Designing a minibinder for an AbrB/MazE/SpoVT family protein

A surface that mixes long, positively charged side chains with hydroxyls, amides and exposed aromatic rings poses a chemical problem: a binder must cover its nonpolar parts while replacing the hydrogen bonds that its polar groups made with water. Such a site was presented by the target here, an AbrB/MazE/SpoVT family DNA-binding domain-containing protein from Thermoprotei.

Target sequence: MASGVKPRRGSRGLPIETLPYKVRIYSNNQVLVPARLVRKLGIQNLRYAVVRIRIQDSVYTLHVKLLRTKYTDSRQFTIPKEIREKHGLSTNSEVEILDIGPPESPSQQATGSGAPG

Starting minibinder, 78 residues long: MDYEVIEDDDFVAVSFKLGGYIVYVYIFYNGNLSVAAQPDTDEVYDYVEIPEGKYTDEIRKYIGKALKEYKKYLKKRQ

Folding the sequences together gives this model.
């Protein structure tokens, strides 16, 4: 009998509301920013963020797009390919999010890739 | 395993690959459902909602799986 789902009941009852936190990379190379943390930090309106992330013994400052869907305050962002390759990260690899905040100024926000496909 | 489960305080979702896209079926704590997709690439793209009138049979199959995961999710929260 395969259980399929790995998180125990306790994982649902311990909300992630503070920094830093550890998170697993999904198969789409993205990580979750939990909804309670988003609400506590007051960043529901950010489309872009500056994130400090620890991967093994390295710390990176990343400019990321916060991906959203309706009905939830949770967000996701992509771990860049170069970092994933450097550290051999794959699905379910764990990283630690140290800080999340707004871009330093609007002119420093990442420019889009162009028209959406 | 042909799908991945994603959980947060206010939803459970399943994600799966379909024809160069990653499709997500979200079921929110209030029972609302949303289906969205993004290209399965290393470039960052916004999710695009798939309206109900465009659900394929494959998407409906995974809606069923998401509903099963939602029942487990509700039970864990009791």
């Amino acid at each position: 009998m395969a259980s399929g789902v790995k998180p125990r009941r306790g994982s649902r009852g311990l909300p992630i509301e503070t920094l830093p936190y550890k998170v697993r990379i999904y198969s789409n190379n993205q990580v979750l920013v939990p909804a309670r943390l988003v609400r506590k930090l007051g960043i529901q309106n950010l489309r872009y963020a500056v994130v400090r992330i620890r991967i093994q013994d390295s710390v990176y400052t990343l400019h990321v797009k916060l991906l959203r869907t309706k009905y939830t305050d949770s967000r996701q962002f992509t771990i860049p390919k170069e970092i994933r390759e450097k550290h051999g990260l794959s699905t379910n690899s764990e990283v630690e999010i140290l800080d999340i905040g707004p871009p330093e100024s609007p002119s420093q926000q990442a420019t889009g890739s162009g028209a959406p496909g | 395993m042909d799908y991945e489960v994603i959980e947060d305080d206010d939803f459970v979702a399943v994600s799966f690959k379909l024809g160069g896209y990653i499709v997500y079926v979200y079921i929110f704590y209030n029972g609302n459902l949303s289906v969205a997709a993004q290209p399965d690439t290393d470039e960052v793209y916004d999710y695009v909602e798939i309206p109900e009138g465009k659900y394929t049979d494959e998407i409906r199959k995974y809606i069923g799986k998401a509903l099963k995961e939602y029942k487990k999710y509700l039970k864990k929260r009791q």

All structures and effects on binding were computed, and none was measured. In each round, a mutation was made in the template, meaning the best binder so far, and judged against it.

1. The mutation p.Asp10Asn was predicted to be damaging. Asp10, in a binder loop, had rested against target Thr72 and hydrogen-bonded to it. The amide kept the shape but removed the charge, which may have mattered near this basic surface. The variant could not be placed reliably, however, so the cause remained uncertain.

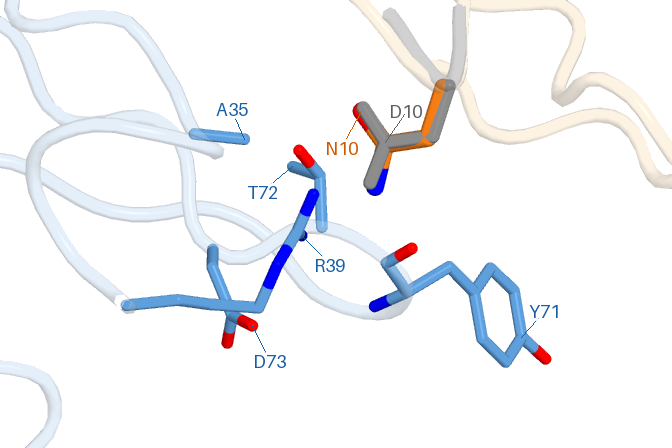
The mutation p.Asp10Asn, overlaid on the template's pose, with the old side chain in gray, the new one in orange and target residues, including Arg39, Thr72 and Asp73, in blue. Throughout, dashed lines are the polar contacts of just the one model drawn; the text counts only contacts that most of the models share.

2. In the binder's fourth strand, p.Ser34Leu was strongly favored by the calculation and became part of the template. Serine had only grazed target Thr69 and Lys70, whereas leucine packed against both. The larger nonpolar side chain probably covered their hydrocarbon portions, outweighing the loss of packing between binder Glu49 and target Lys70.

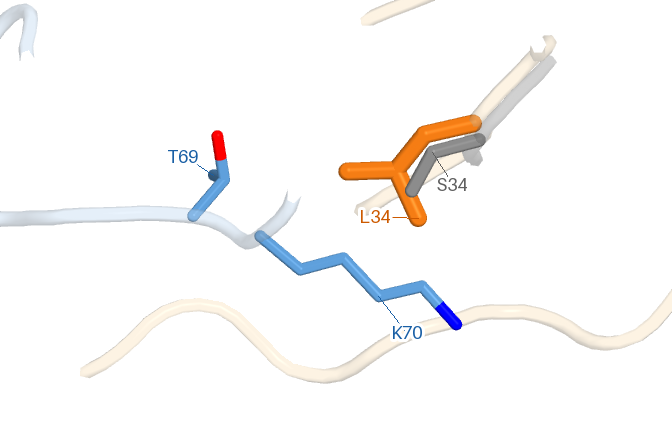
The mutation p.Ser34Leu beside target Thr69 and Lys70.

3. The calculation disfavored p.Asn32Lys, in the same strand. Both side chains lay against target Tyr71, but a backbone hydrogen bond from binder Val5 to target Arg24 disappeared elsewhere. An added positive charge may have suited this basic target poorly.

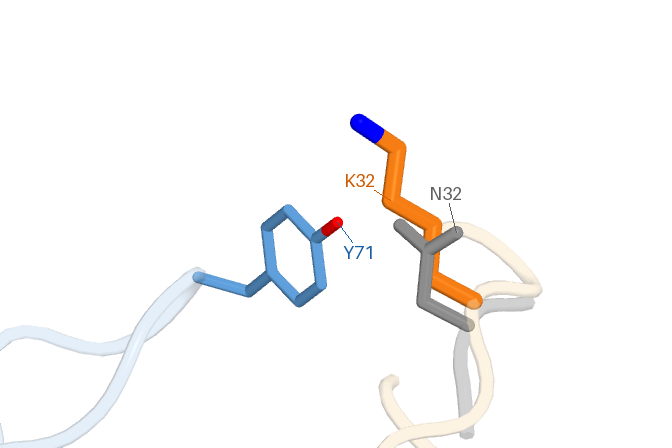
The mutation p.Asn32Lys with target Tyr71.

4. At the same position, p.Asn32Ile was predicted to be damaging. Contact with target Tyr71 persisted while distant contacts rearranged: binder Asp9 gained a salt bridge to target Arg39, but binder Asp10 approached the like-charged target Asp73, and binder Glu4 and Val5 lost their bonds to target Arg24. Since neutral isoleucine and charged lysine both fell short, the position seemed to prefer the small, polar asparagine, which was retained.

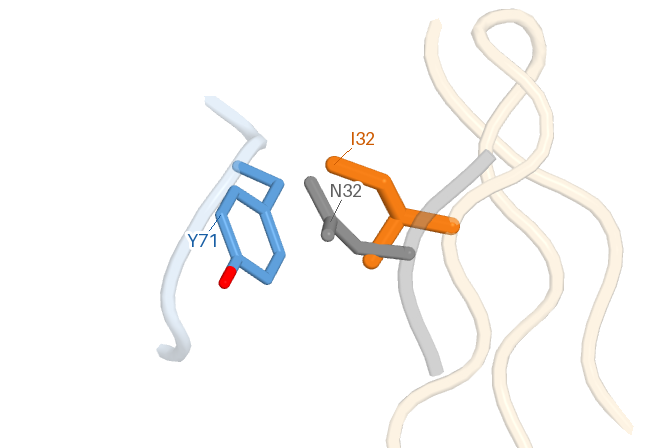
The mutation p.Asn32Ile with target Tyr71.

5. In the binder's first strand, p.Ile6Leu was strongly disfavored by the calculation. Leucine packed against target Tyr26 as isoleucine had, and binder Asp8 gained contact with target Ala35. These contacts did not explain so large a penalty for moving a methyl branch.

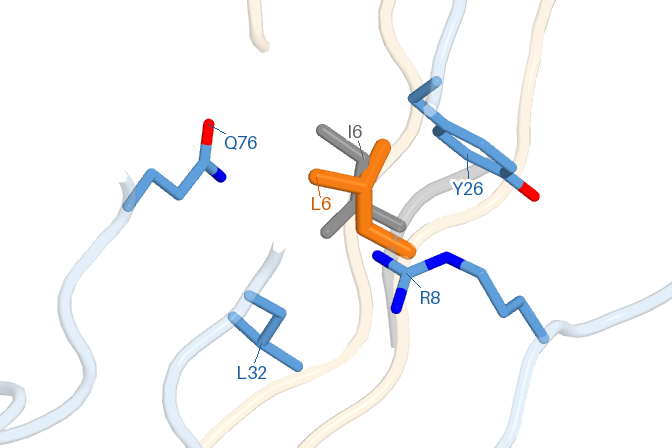
The mutation p.Ile6Leu among target Arg8, Tyr26, Leu32 and Gln76.

6. The fourth-strand mutation p.Ala36Glu was predicted to be advantageous and was carried forward. Alanine had made no lasting contact, whereas glutamate reached target Thr69, lay against it and formed a hydrogen bond. Its length and carboxylate probably improved the hold on the target loop already met by binder Leu34.

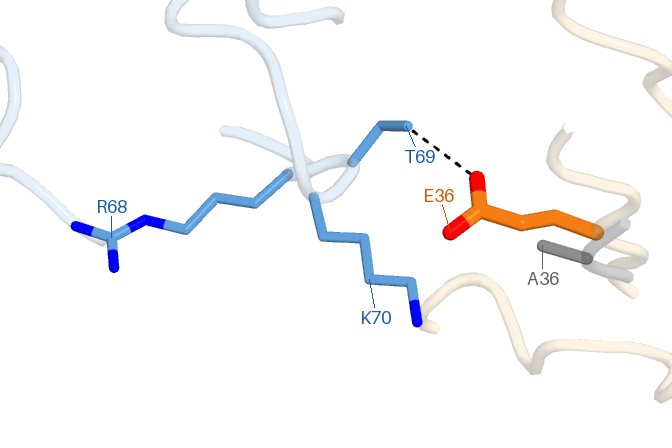
The mutation p.Ala36Glu beside target Arg68, Thr69 and Lys70.

7. With p.Ile6Phe the prediction was essentially unchanged, and the template kept isoleucine. The ring preserved packing against target Tyr26. Binder Val5 gained contact with target Arg9, perhaps offsetting the loss of hydrogen bonds from binder Asp9 to the target backbone and of a salt bridge between binder Asp10 and target Arg39.

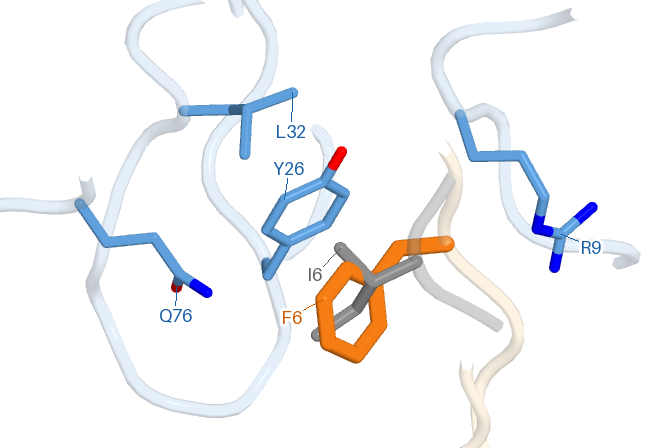
The mutation p.Ile6Phe among target Arg9, Tyr26, Leu32 and Gln76.

8. Lengthening a first-strand acid through p.Asp8Glu was predicted to be severely damaging. Like aspartate, glutamate touched target Leu32 and Pro34 and hydrogen-bonded to the backbone of target Ala35. However, binder Asp9 lost its bonds to the backbone of target Ala35 and Arg36, and binder Asp10 lost packing against target Thr72. Accommodating the extra methylene may have disturbed the adjoining binder loop.

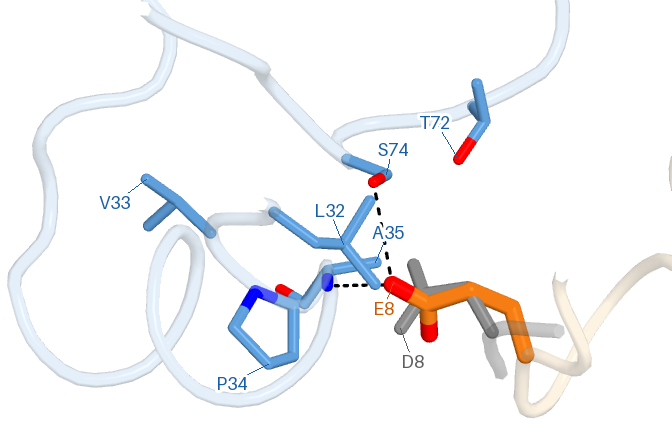
The mutation p.Asp8Glu near target Leu32, Pro34, Ala35 and Ser74.

9. Shortening a first-strand acid through p.Glu4Asp was favored by the calculation, giving a new template. Aspartate kept the salt bridge to target Arg24, the packing against target Tyr26 and Ser27, and the hydrogen bond to that serine's backbone. The bond to the serine side chain was lost, as were some polar contacts of binder Asp9 and Asp10. The contacts therefore did not explain the gain, although a shorter side chain may have cost less to immobilize.

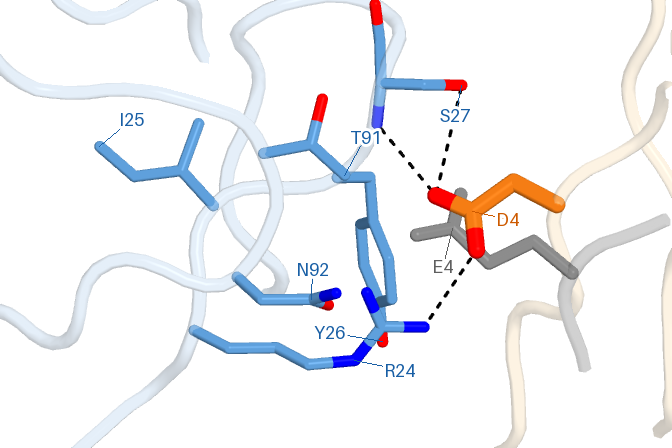
The mutation p.Glu4Asp near target Arg24, Tyr26 and Ser27.

10. In the binder's helix, p.Tyr73Glu was predicted to be damaging. Tyrosine had had no consistent target partner, and glutamate only brushed target Arg9, while binder Asp4 and Val5 lost their bonds to target Arg24. Removing the ring may have altered the binder's own packing.

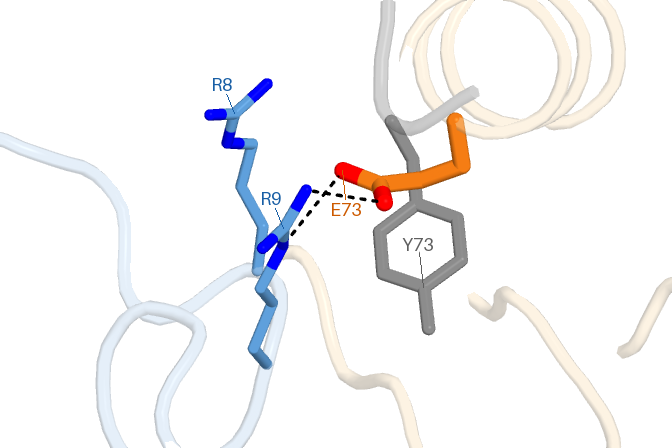
The mutation p.Tyr73Glu with target Arg8 and Arg9.

11. The loop mutation p.Asn30Asp was predicted to be tolerated, but offered no gain and was not kept. Neither residue made a persistent target contact, suggesting that extra negative charge achieved little without a partner.

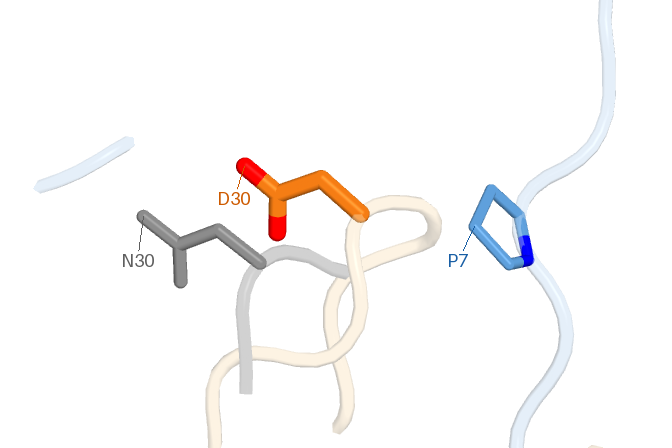
The mutation p.Asn30Asp with target Pro7.

12. The charge reversal p.Asp8Arg was heavily disfavored by the calculation. Aspartate had fitted against target Leu32 and Pro34 while hydrogen-bonding to target Ser74 and the backbone of target Ala35. Arginine merely grazed target Leu14, the binder shifted, and binder Asp9 lost its salt bridge to target Arg36. Together with round 8, this suggested a site suited to a short hydrogen-bond acceptor.

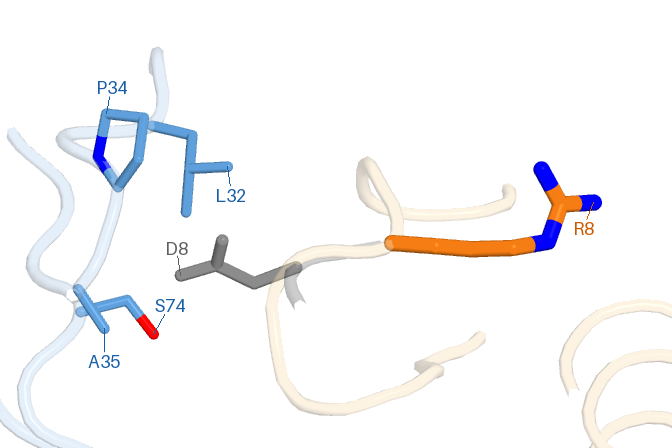
The mutation p.Asp8Arg with target Leu32, Pro34, Ala35 and Ser74.

13. In the fourth strand, p.Gln38Met was predicted to be damaging. Glutamine had hydrogen-bonded to target Gln30, whereas methionine made only glancing contact with target Gln30 and Leu67. Added packing between binder Tyr24 and target Asn28 apparently did not repay the loss of the amide pairing.

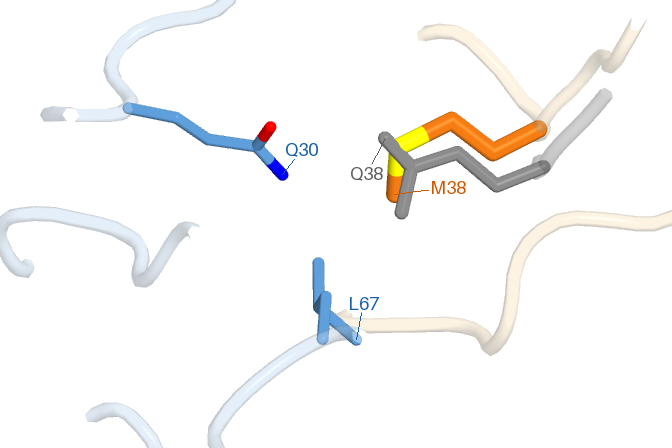
The mutation p.Gln38Met beside target Gln30 and Leu67.

14. The second-strand mutation p.Phe11Gln was strongly disfavored by the calculation. Packing against target Thr72 and Ser74 gave way to hydrogen bonds with the same residues. Binder Asp4 also lost its salt bridge to target Arg24, and binder Tyr47 its hydrogen bond to target Gln76. The new bonds, which had to compete with water, were probably worth less than the ring's broad surface.

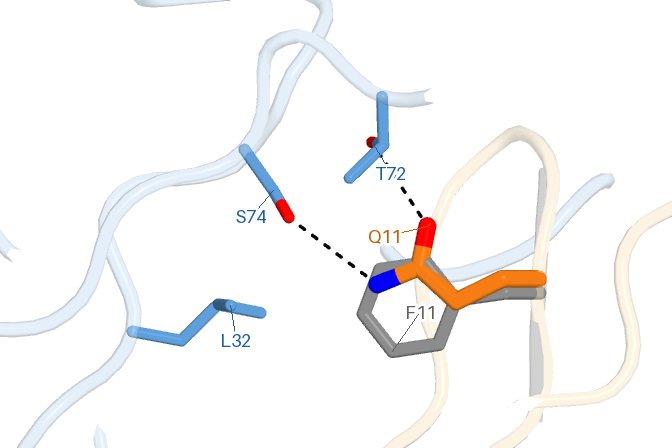
The mutation p.Phe11Gln near target Leu32, Thr72 and Ser74.

15. For p.Val5Asp, in the first strand, the predicted damage was large. Valine had bonded through its backbone to target Arg24, but the variant had no dependable placement for comparison. Aspartate suits β-strands much less well than valine does and may have unsettled this one.

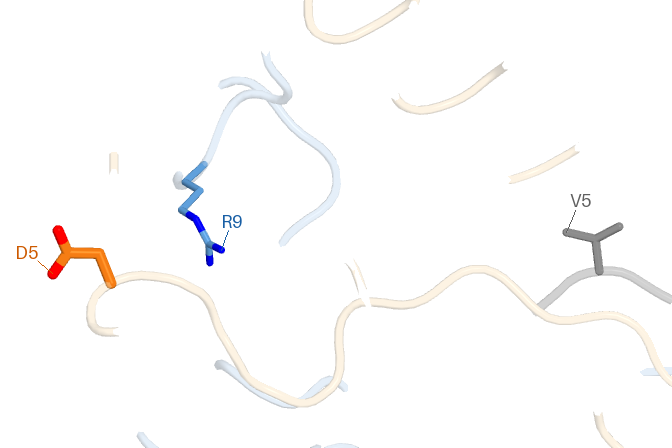
The mutation p.Val5Asp, overlaid on the template's pose, with target Arg9.

16. The mutation p.Ile6Met was predicted to be tolerated, leaving the template unchanged. Methionine maintained the packing against target Tyr26. Thus isoleucine, phenylalanine and methionine all served here, while leucine, tested on an earlier template, remained an unexplained exception.

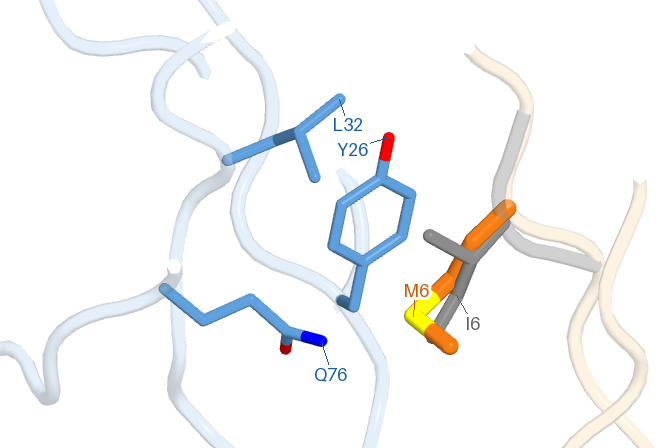
The mutation p.Ile6Met among target Tyr26, Leu32 and Gln76.

17. Adding a hydroxyl in the third strand through p.Phe28Tyr was disfavored by the calculation. The ring still lay against target Tyr71 and Thr72, and a hydrogen bond formed to the backbone of target Lys70. However, binder Tyr26 and Tyr47 lost hydrogen bonds to target Thr69 and Gln76, respectively, suggesting that the new bond came at the expense of the surrounding fit.

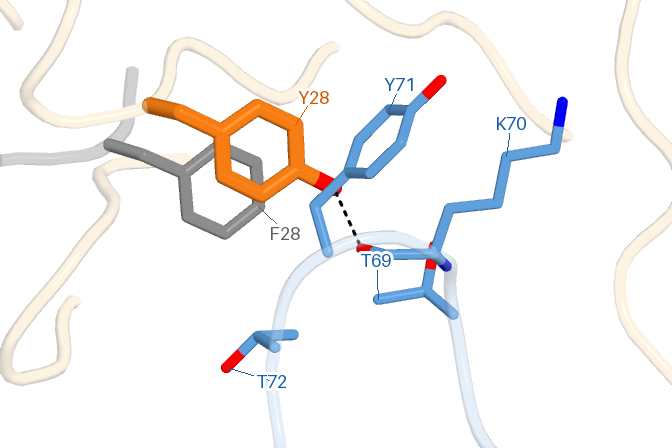
The mutation p.Phe28Tyr beside target Thr69, Lys70, Tyr71 and Thr72.

The best design was the template established in round 9, p.Glu4Asp/p.Ser34Leu/p.Ala36Glu. The calculation strongly favored it over the starting binder, and its interface was predicted with confidence.

Final sequence: MDYDVIEDDDFVAVSFKLGGYIVYVYIFYNGNLLVEAQPDTDEVYDYVEIPEGKYTDEIRKYIGKALKEYKKYLKKRQ

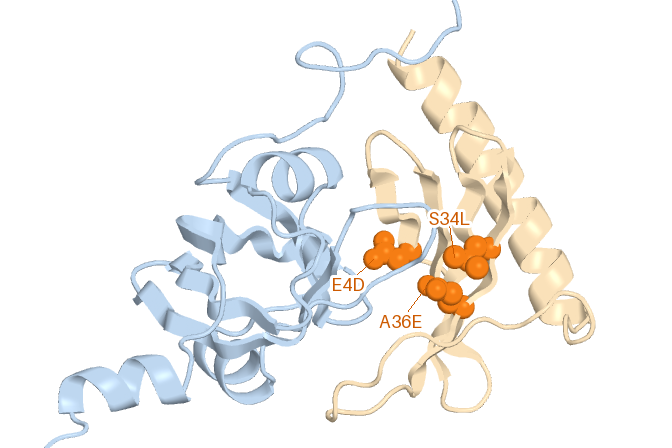
The final complex, with the target in pale blue, the binder in pale orange and the side chains changed by p.Glu4Asp/p.Ser34Leu/p.Ala36Glu as orange spheres.

The predictions favored close coverage of the target loop from Thr69 to Ser74. On the binder, this meant leucine at position 34 for nonpolar packing, glutamate at 36 to reach target Thr69, phenylalanines at 11 and 28, and asparagine at 32. Along the binder's first strand, they favored short acids at 4 and 8, facing target Arg24 and the target Ala35 backbone, with valine at 5 and isoleucine, phenylalanine or methionine at 6 against target Tyr26. Binder Asp10, Gln38 and the helical Tyr73 were also worth keeping. Salt bridges from binder Asp9, Asp42, Asp46 and Glu49 and hydrogen bonds from binder Tyr24, Tyr26 and Tyr47 supported the modelled interface, although those positions were never varied.

The predictions argued against longer side chains at binder position 8, leucine at 6, lysine or isoleucine at 32, and acids at 5 or 73. They also disfavored making the contacting phenylalanines more polar, even when new hydrogen bonds resulted. Despite the target's positive charge, an added acid was predicted to help only where it reached a definite partner.